Engineer: An arginine stands on a target helix, with phenylalanines and a methionine nearby, at the site this 64-residue minibinder faces. The target is an EthD domain-containing protein from Mycobacteriales.

Target sequence: MARGMLIVESRPSSEDRRDEFDEWYVEVHMPEVLALDGFVSARRFRPLDGDGPYVSVYDMEGDDIGAIAKSMFAHARNGGFQMSDAMQFDPPPAMRVMELTTDLARAV

Starting binder: NGMEKLRAMGLEKKFDKAMKKILKISKGIKDPEMREVYILLWLQVHFPDFSHEEIDELLEAYLQ

Here is the predicted structure of the unmutated complex.
């Protein structure tokens, strides 16, 4: 069984829509991703400086991390996600899919 | 029928401009499947009066 992550950088479409973007992302978008097979948990980060993107990290688990990602892309392609224009698409969100290679914990 | 709706609403020029823009913005996305997903999602957000199926029809017709 492999482990991986989907990391997404996204921004509100404008500053006055920041709260709308965050509410939609947390209440609608993240749960829809987590409902897909192979996505097991998620964390979301706001920029400390206020000028950077928000970051969402979805933990992935399964036999083939690439296949899990392709299934999510297919779900998106088929209109499976409720999208919001409170998220900036010019440019689009940046995303990467990565496989876990090393998992170290601090001793003690 | 997405094409008939686009014409009835008088949005043909706006759609053409939108397509030129998203094709340019998405050019840096190297995975063709991901690029297509971004284009469809972008169009869905920018043409909210159109269903997913109508957007899909419009995209197919444009790329023909």

Analyst: That is target Arg77. Every residue we discuss from 70 upward is the target's, and lower numbers are the binder's. The structures and binding effects are all model predictions, so experiments might show something different.

Engineer: Binder Ile25, on helix 2, rests against target Pro92. Will p.Ile25Gly let the binder engage the target more strongly?

Analyst: No, about as strongly, by prediction. Glycine only grazes Pro92, so that contact seems to matter little here. The parent sequence, our best so far, stays the same.

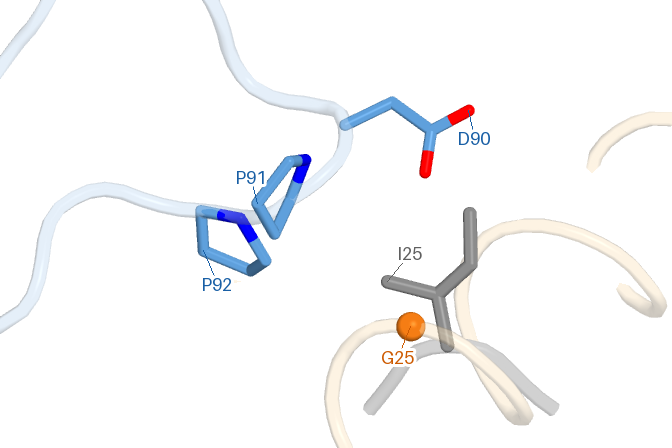
Close-up of p.Ile25Gly, with the old side chain gray, the new residue orange, and target Asp90, Pro91 and Pro92 blue. Each close-up shows one of several predicted models, with close polar atoms joined by dashes; the text goes by what most predictions agree on, which may be fewer bonds.

Engineer: On helix 3, Glu36 forms a salt bridge with target Arg77, and Leu41 contacts Met83 and Phe89. Does p.Glu36His/p.Leu41Phe weaken or strengthen the association?

Analyst: It is predicted to weaken it. No reliable bound arrangement emerges. Losing the charge pair or crowding in a ring could be responsible.

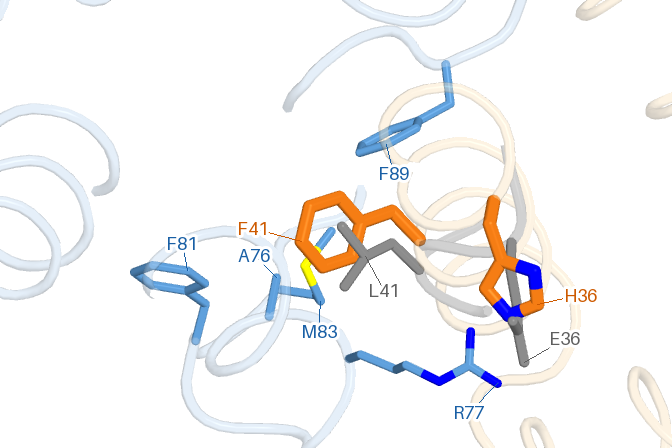
Mutations p.Glu36His/p.Leu41Phe beside target Arg77, Met83 and Phe89.

Engineer: Also on helix 3, Glu33 brushes target Lys70 and Val37 lies against Arg77. Does p.Glu33Trp/p.Val37Tyr disrupt the association?

Analyst: Yes, the modelled association is disrupted. The binder's placement becomes uncertain, so it is only a guess that the aromatic side chains are too bulky.

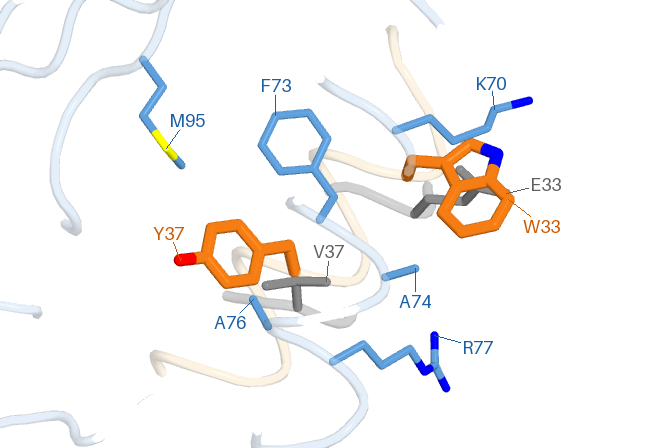
Mutations p.Glu33Trp/p.Val37Tyr near target Lys70, Phe73 and Arg77.

Engineer: Leu41 touches target Met83 and Phe89, while Val45, a turn along, touches Asp85 and Phe89. Is the binder improved by p.Leu41Met/p.Val45Ile?

Analyst: It appears not; predicted binding hardly changes. Both positions keep their partners, and Ile45 also reaches Met83. This patch seems to accept similar hydrophobic side chains.

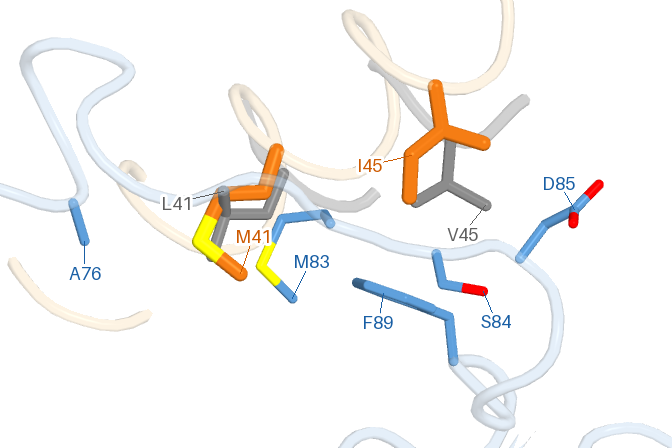
Mutations p.Leu41Met/p.Val45Ile with target Met83, Asp85 and Phe89.

Engineer: Met34, early in helix 3, leans on target Phe73. Will p.Met34Ala make the binder engage more strongly?

Analyst: No, the computed strength is about the same. Alanine still touches Phe73, suggesting that the longer side chain adds little.

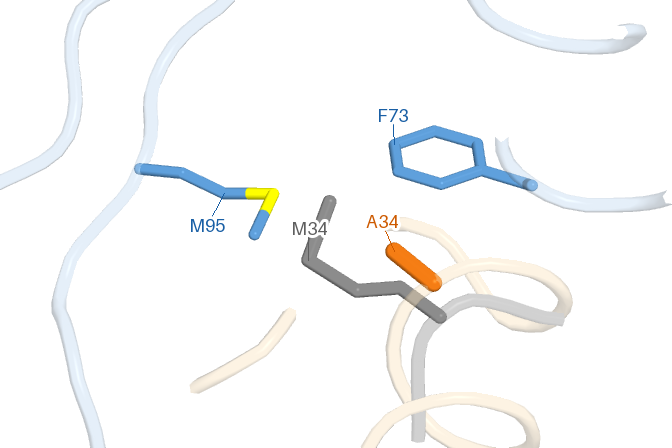
Mutation p.Met34Ala with target Phe73 and Met95.

Engineer: Ala8, on helix 1, has no lasting contact with the target. Does p.Ala8Lys weaken or strengthen the association?

Analyst: It does neither in the prediction. Lysine finds no partner either, probably because the position lies away from the interface.

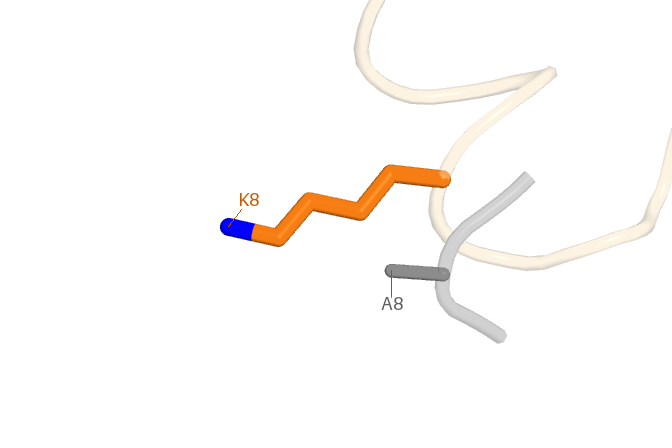
Mutation p.Ala8Lys, with no target residue close enough to draw.

Engineer: Glu33 skims target Lys70, and Val45 meets Asp85 and Phe89. Does p.Glu33Asn/p.Val45Lys disrupt the association?

Analyst: Yes, disruption is predicted, and there is no trustworthy pose to inspect. Lysine might pair with Asp85, but burying its charge beside Phe89 could cost more than that repays. Asn33 may also contribute.

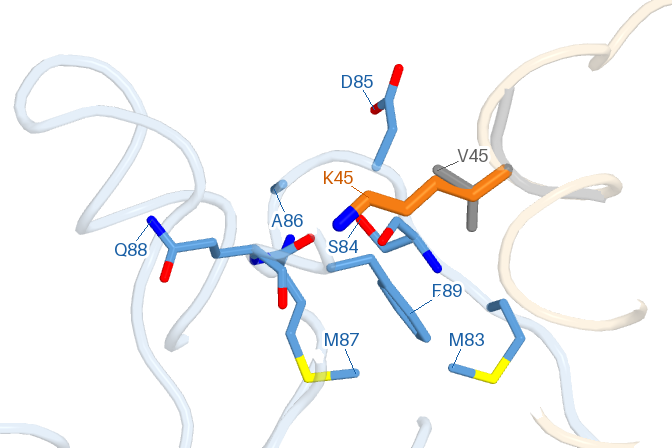
Mutation p.Val45Lys, with the variant laid onto the earlier design's pose, near target Met83, Asp85 and Phe89.

Engineer: Is the binder improved by p.Glu33Gln/p.Val37Glu, replacing the glutamate near target Lys70 and the valine against Arg77?

Analyst: It appears not; predicted binding worsens greatly. The binder cannot be placed with confidence. An acid near arginine sounds attractive, but position 37 may be too enclosed for a charged group, and Gln33's effect cannot be separated out.

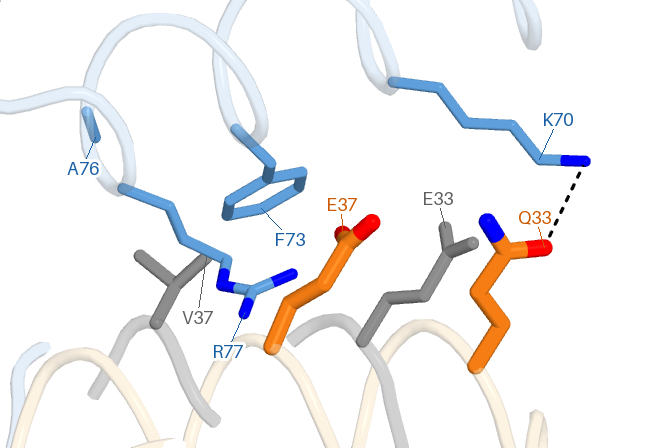
Mutations p.Glu33Gln/p.Val37Glu among target Lys70, Phe73, Ala76 and Arg77.

Engineer: Glu33 is just within reach of target Lys70, and Glu36 pairs with Arg77. Will p.Glu33Leu/p.Glu36Lys give stronger engagement?

Analyst: No, about the same strength is expected. Leu33 settles against Phe73 and Arg77, and Val37 picks up Ala76, but Lys36 puts a positive charge beside Arg77. Added packing may offset the repulsion.

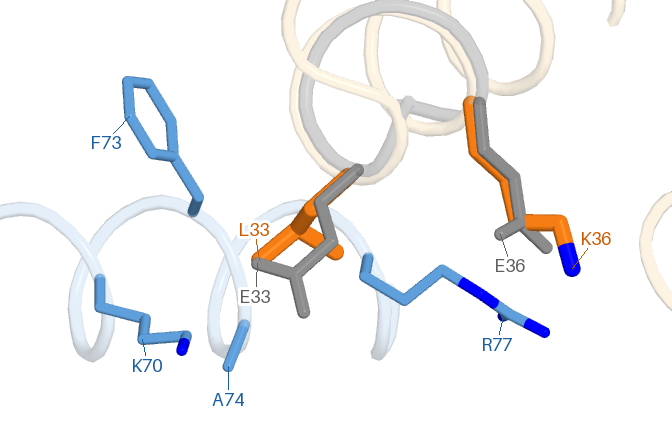
Mutations p.Glu33Leu/p.Glu36Lys near target Lys70, Phe73 and Arg77.

Engineer: Leu41 sits against target Met83 and Phe89. Does p.Leu41Val weaken or strengthen the association?

Analyst: Neither, as modelled. Val41 keeps Met83 and trades Phe89 for Ala76. Val45 gains Met83, while binder His52 loses its hydrogen bond to the Arg77 backbone. Gains and losses may balance, and the starting design remains the parent sequence.

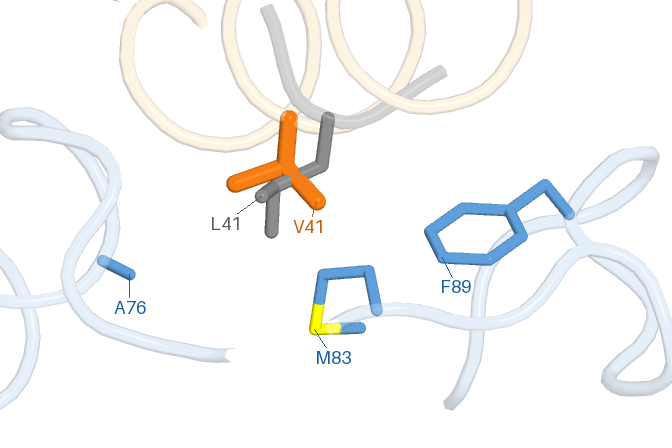
Mutation p.Leu41Val with target Ala76, Met83 and Phe89.

Engineer: Leu40, midway along helix 3, lies on target Arg77, and Val45 on Asp85 and Phe89. Does p.Leu40Met/p.Val45Leu disrupt the association?

Analyst: No, predicted association is greatly promoted, and this becomes the parent sequence. Met40 stays on Arg77, while Leu45 adds Met83 and Ser84. Elsewhere, Ile29 gains Pro92, Glu33 gains Phe73, and Leu41 exchanges Phe89 for Ala76. Flexible methionine may fit better along the arginine, or leucine may reseat the helix; this variant cannot tell us which.

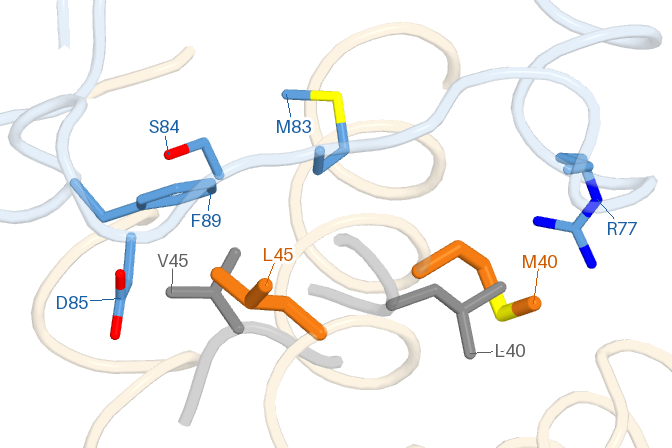
Mutations p.Leu40Met/p.Val45Leu with target Arg77, Met83, Ser84, Asp85 and Phe89.

Engineer: Val37 now touches target Phe73 and Arg77, while nearby Ile39 has no regular target partner. Is the binder improved by p.Val37Ala/p.Ile39Phe?

Analyst: It appears so in the prediction, and both mutations join the parent sequence. Ala37 keeps only Phe73, and Phe39 stays off the target. Salt bridges appear from binder Lys21 to Asp90 and binder Asp31 to Lys70, though Gln44 loses hydrogen bonds to the target backbone. Alanine may let the helix settle closer, or Phe39 may adjust the binder's own packing.

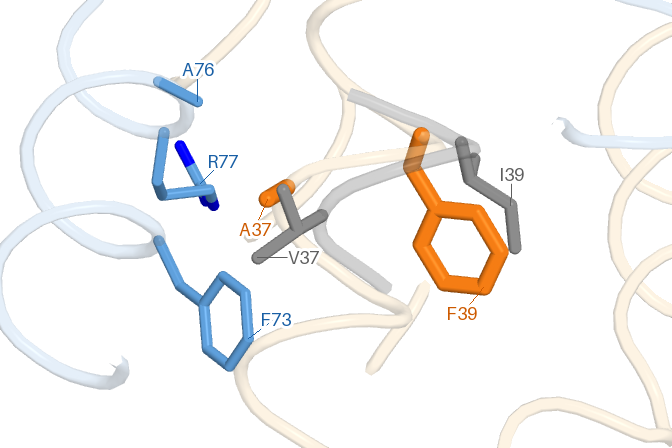
Mutations p.Val37Ala/p.Ile39Phe with target Phe73, Ala76 and Arg77.

Engineer: Tyr38, on helix 3, contacts target Phe89 and Pro92 and hydrogen-bonds to the Phe89 backbone. Asp56, on helix 4, pairs with Arg77. Will p.Tyr38Phe/p.Asp56Lys let the binder engage more strongly?

Analyst: No, less strongly, by prediction. Phe38 keeps the packing but lacks the hydroxyl for the hydrogen bond. Lys56 merely brushes Asn78, and Arg77 loses its salt bridges to positions 56 and 36. Either kind of polar loss could explain the decline.

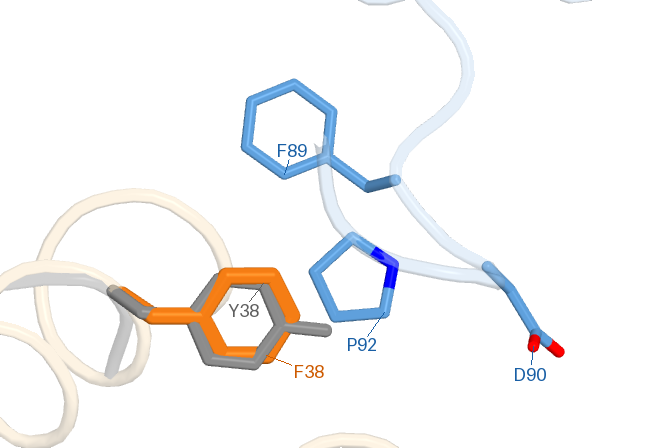
Mutation p.Tyr38Phe beside target Phe89, Asp90 and Pro92.

Engineer: In this parent sequence, Ile25 rests on target Asp90. Does p.Ile25Gly weaken or strengthen the association here?

Analyst: It weakens the computed association sharply. The binder shifts, Gly25 makes a backbone-to-backbone hydrogen bond with Met95, Ile29 leaves Pro92, and Glu33 leaves Lys70. The same mutation is neutral in the starting design, so isoleucine seems to support this particular arrangement.

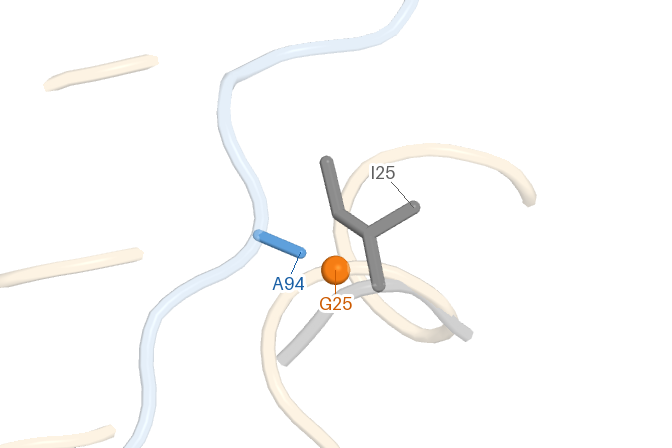
Mutation p.Ile25Gly near target Ala94, with the old binder laid onto the new pose.

Engineer: Ser26, on helix 2, grazes target Pro92. Glu33 touches Phe73 and forms a salt bridge with Lys70. Does p.Ser26Arg/p.Glu33Gln disrupt the association?

Analyst: Yes, severe disruption is predicted. Arg26 finds no stable partner. Gln33 still touches both residues but cannot form the salt bridge, and Asp31 also loses its bridge to Lys70. Lost charge pairing is a plausible cause, though Arg26 may disturb the adjacent loop, where Ile29 lets go of Pro92.

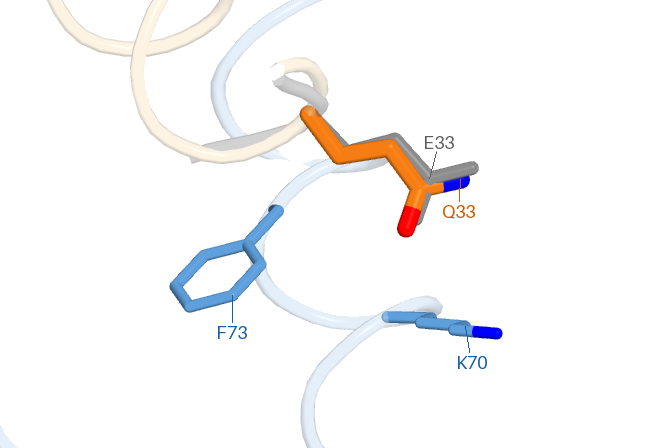
Mutation p.Glu33Gln with target Lys70 and Phe73.

Engineer: Met40 lies against target Arg77, which Glu60 on helix 4 only just reaches. Is the binder improved by p.Met40Arg/p.Glu60Asp?

Analyst: It appears not; modelled binding is far worse. No dependable pose results. Repulsion between the arginines is a reasonable inference, and the shorter acid may also fall short of Arg77.

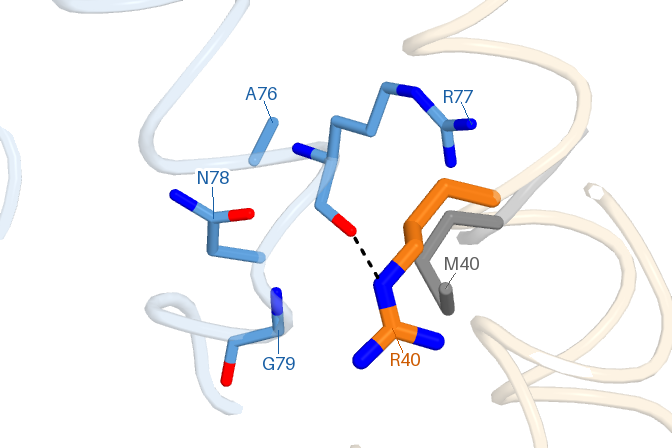
Mutation p.Met40Arg near target Ala76, Arg77, Asn78 and Gly79.

Engineer: Met40 contacts target Arg77, while Trp42 on the same helix lies on Phe89 and hydrogen-bonds to Asp90. Will p.Met40Phe/p.Trp42Tyr give stronger engagement?

Analyst: No, weaker engagement is expected. Phe40 touches Arg77 and Gly79, but Tyr42 scarcely reaches Phe89 and loses the Asp90 bond. His52 also loses its hydrogen bond to the Asn78 backbone. The smaller ring at 42 may leave a gap, or Phe40 may crowd its neighbours.

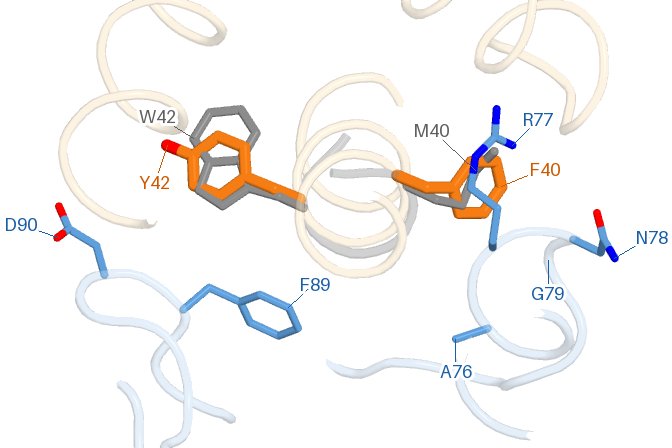
Mutations p.Met40Phe/p.Trp42Tyr with target Arg77, Gly79, Phe89 and Asp90.

Engineer: Leu41 nestles among target Ala76, Met83 and Phe89. Does p.Leu41Lys weaken or strengthen the association?

Analyst: It is predicted to weaken it greatly. Lysine still touches Met83 and Phe89 but loses Ala76. Since valine is tolerated here in the starting design, the likely problem is a charge buried in hydrophobic surroundings.

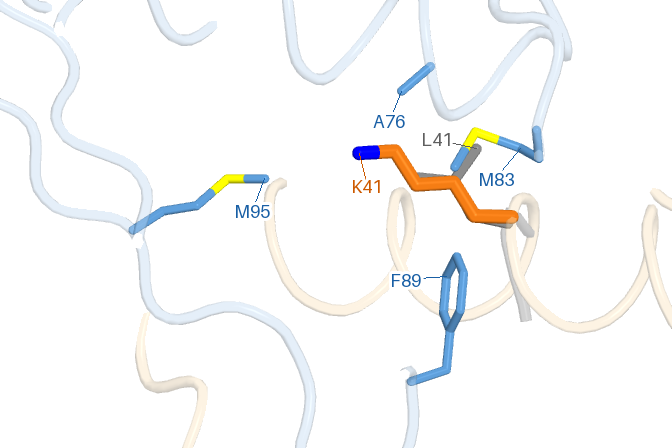
Mutation p.Leu41Lys among target Ala76, Met83, Phe89 and Met95.

Engineer: Leu45 contacts target Met83, Ser84, Asp85 and Phe89. Does p.Leu45Val, a return to the starting residue, disrupt the association?

Analyst: No, computed association is promoted, and the mutation is kept. Valine holds the same partners, and binder Gln44 gains a hydrogen bond to the Phe81 backbone, perhaps because the smaller side chain allows a closer approach. This hints that Met40 drives the earlier paired gain, although the background differs.

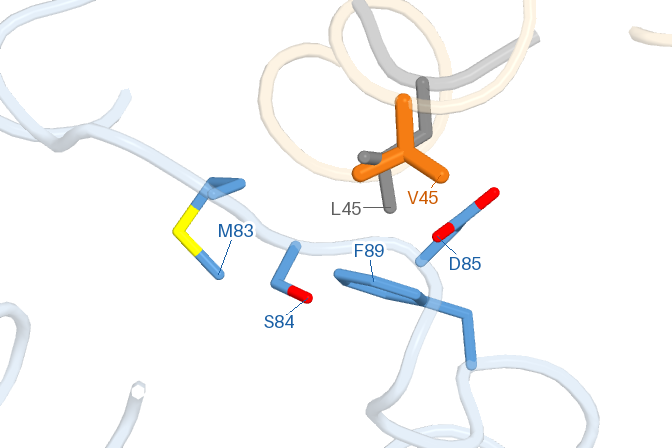
Mutation p.Leu45Val with target Met83, Ser84, Asp85 and Phe89.

Engineer: Which design is best overall?

Analyst: The one carrying p.Val37Ala/p.Ile39Phe/p.Leu40Met relative to the start. Its predicted binding is far better, and its interface is modelled with confidence.

Final binder: NGMEKLRAMGLEKKFDKAMKKILKISKGIKDPEMREAYFMLWLQVHFPDFSHEEIDELLEAYLQ

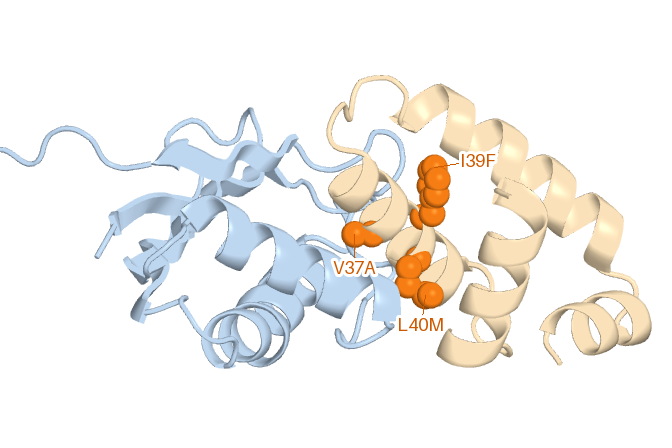
The whole final complex, with the target pale blue, the binder pale orange, and side chains that differ from the start as orange spheres.

Engineer: What does this target want from a binder?

Analyst: The predictions favor an interface carried by helix 3. Moderate aliphatic side chains, Leu41 and Val45, cover target Met83 and Phe89. Tyr38 and Trp42 supply rings that both pack and hydrogen-bond around Phe89 and Asp90, and small Ala37 faces Phe73. Target Arg77 is met by flexible Met40 and the acids Glu36, Asp56 and Glu60. Ile25 belongs against Asp90, and Glu33 near Lys70.

They disfavor lysine at 41 and, in the improved interface, glycine at 25. With less certainty, because those mutations come in pairs, they also disfavor bulk or charge at 37, positive charge at 40, 45 or 56, and removing the hydrogen bonds made by 38 and 42.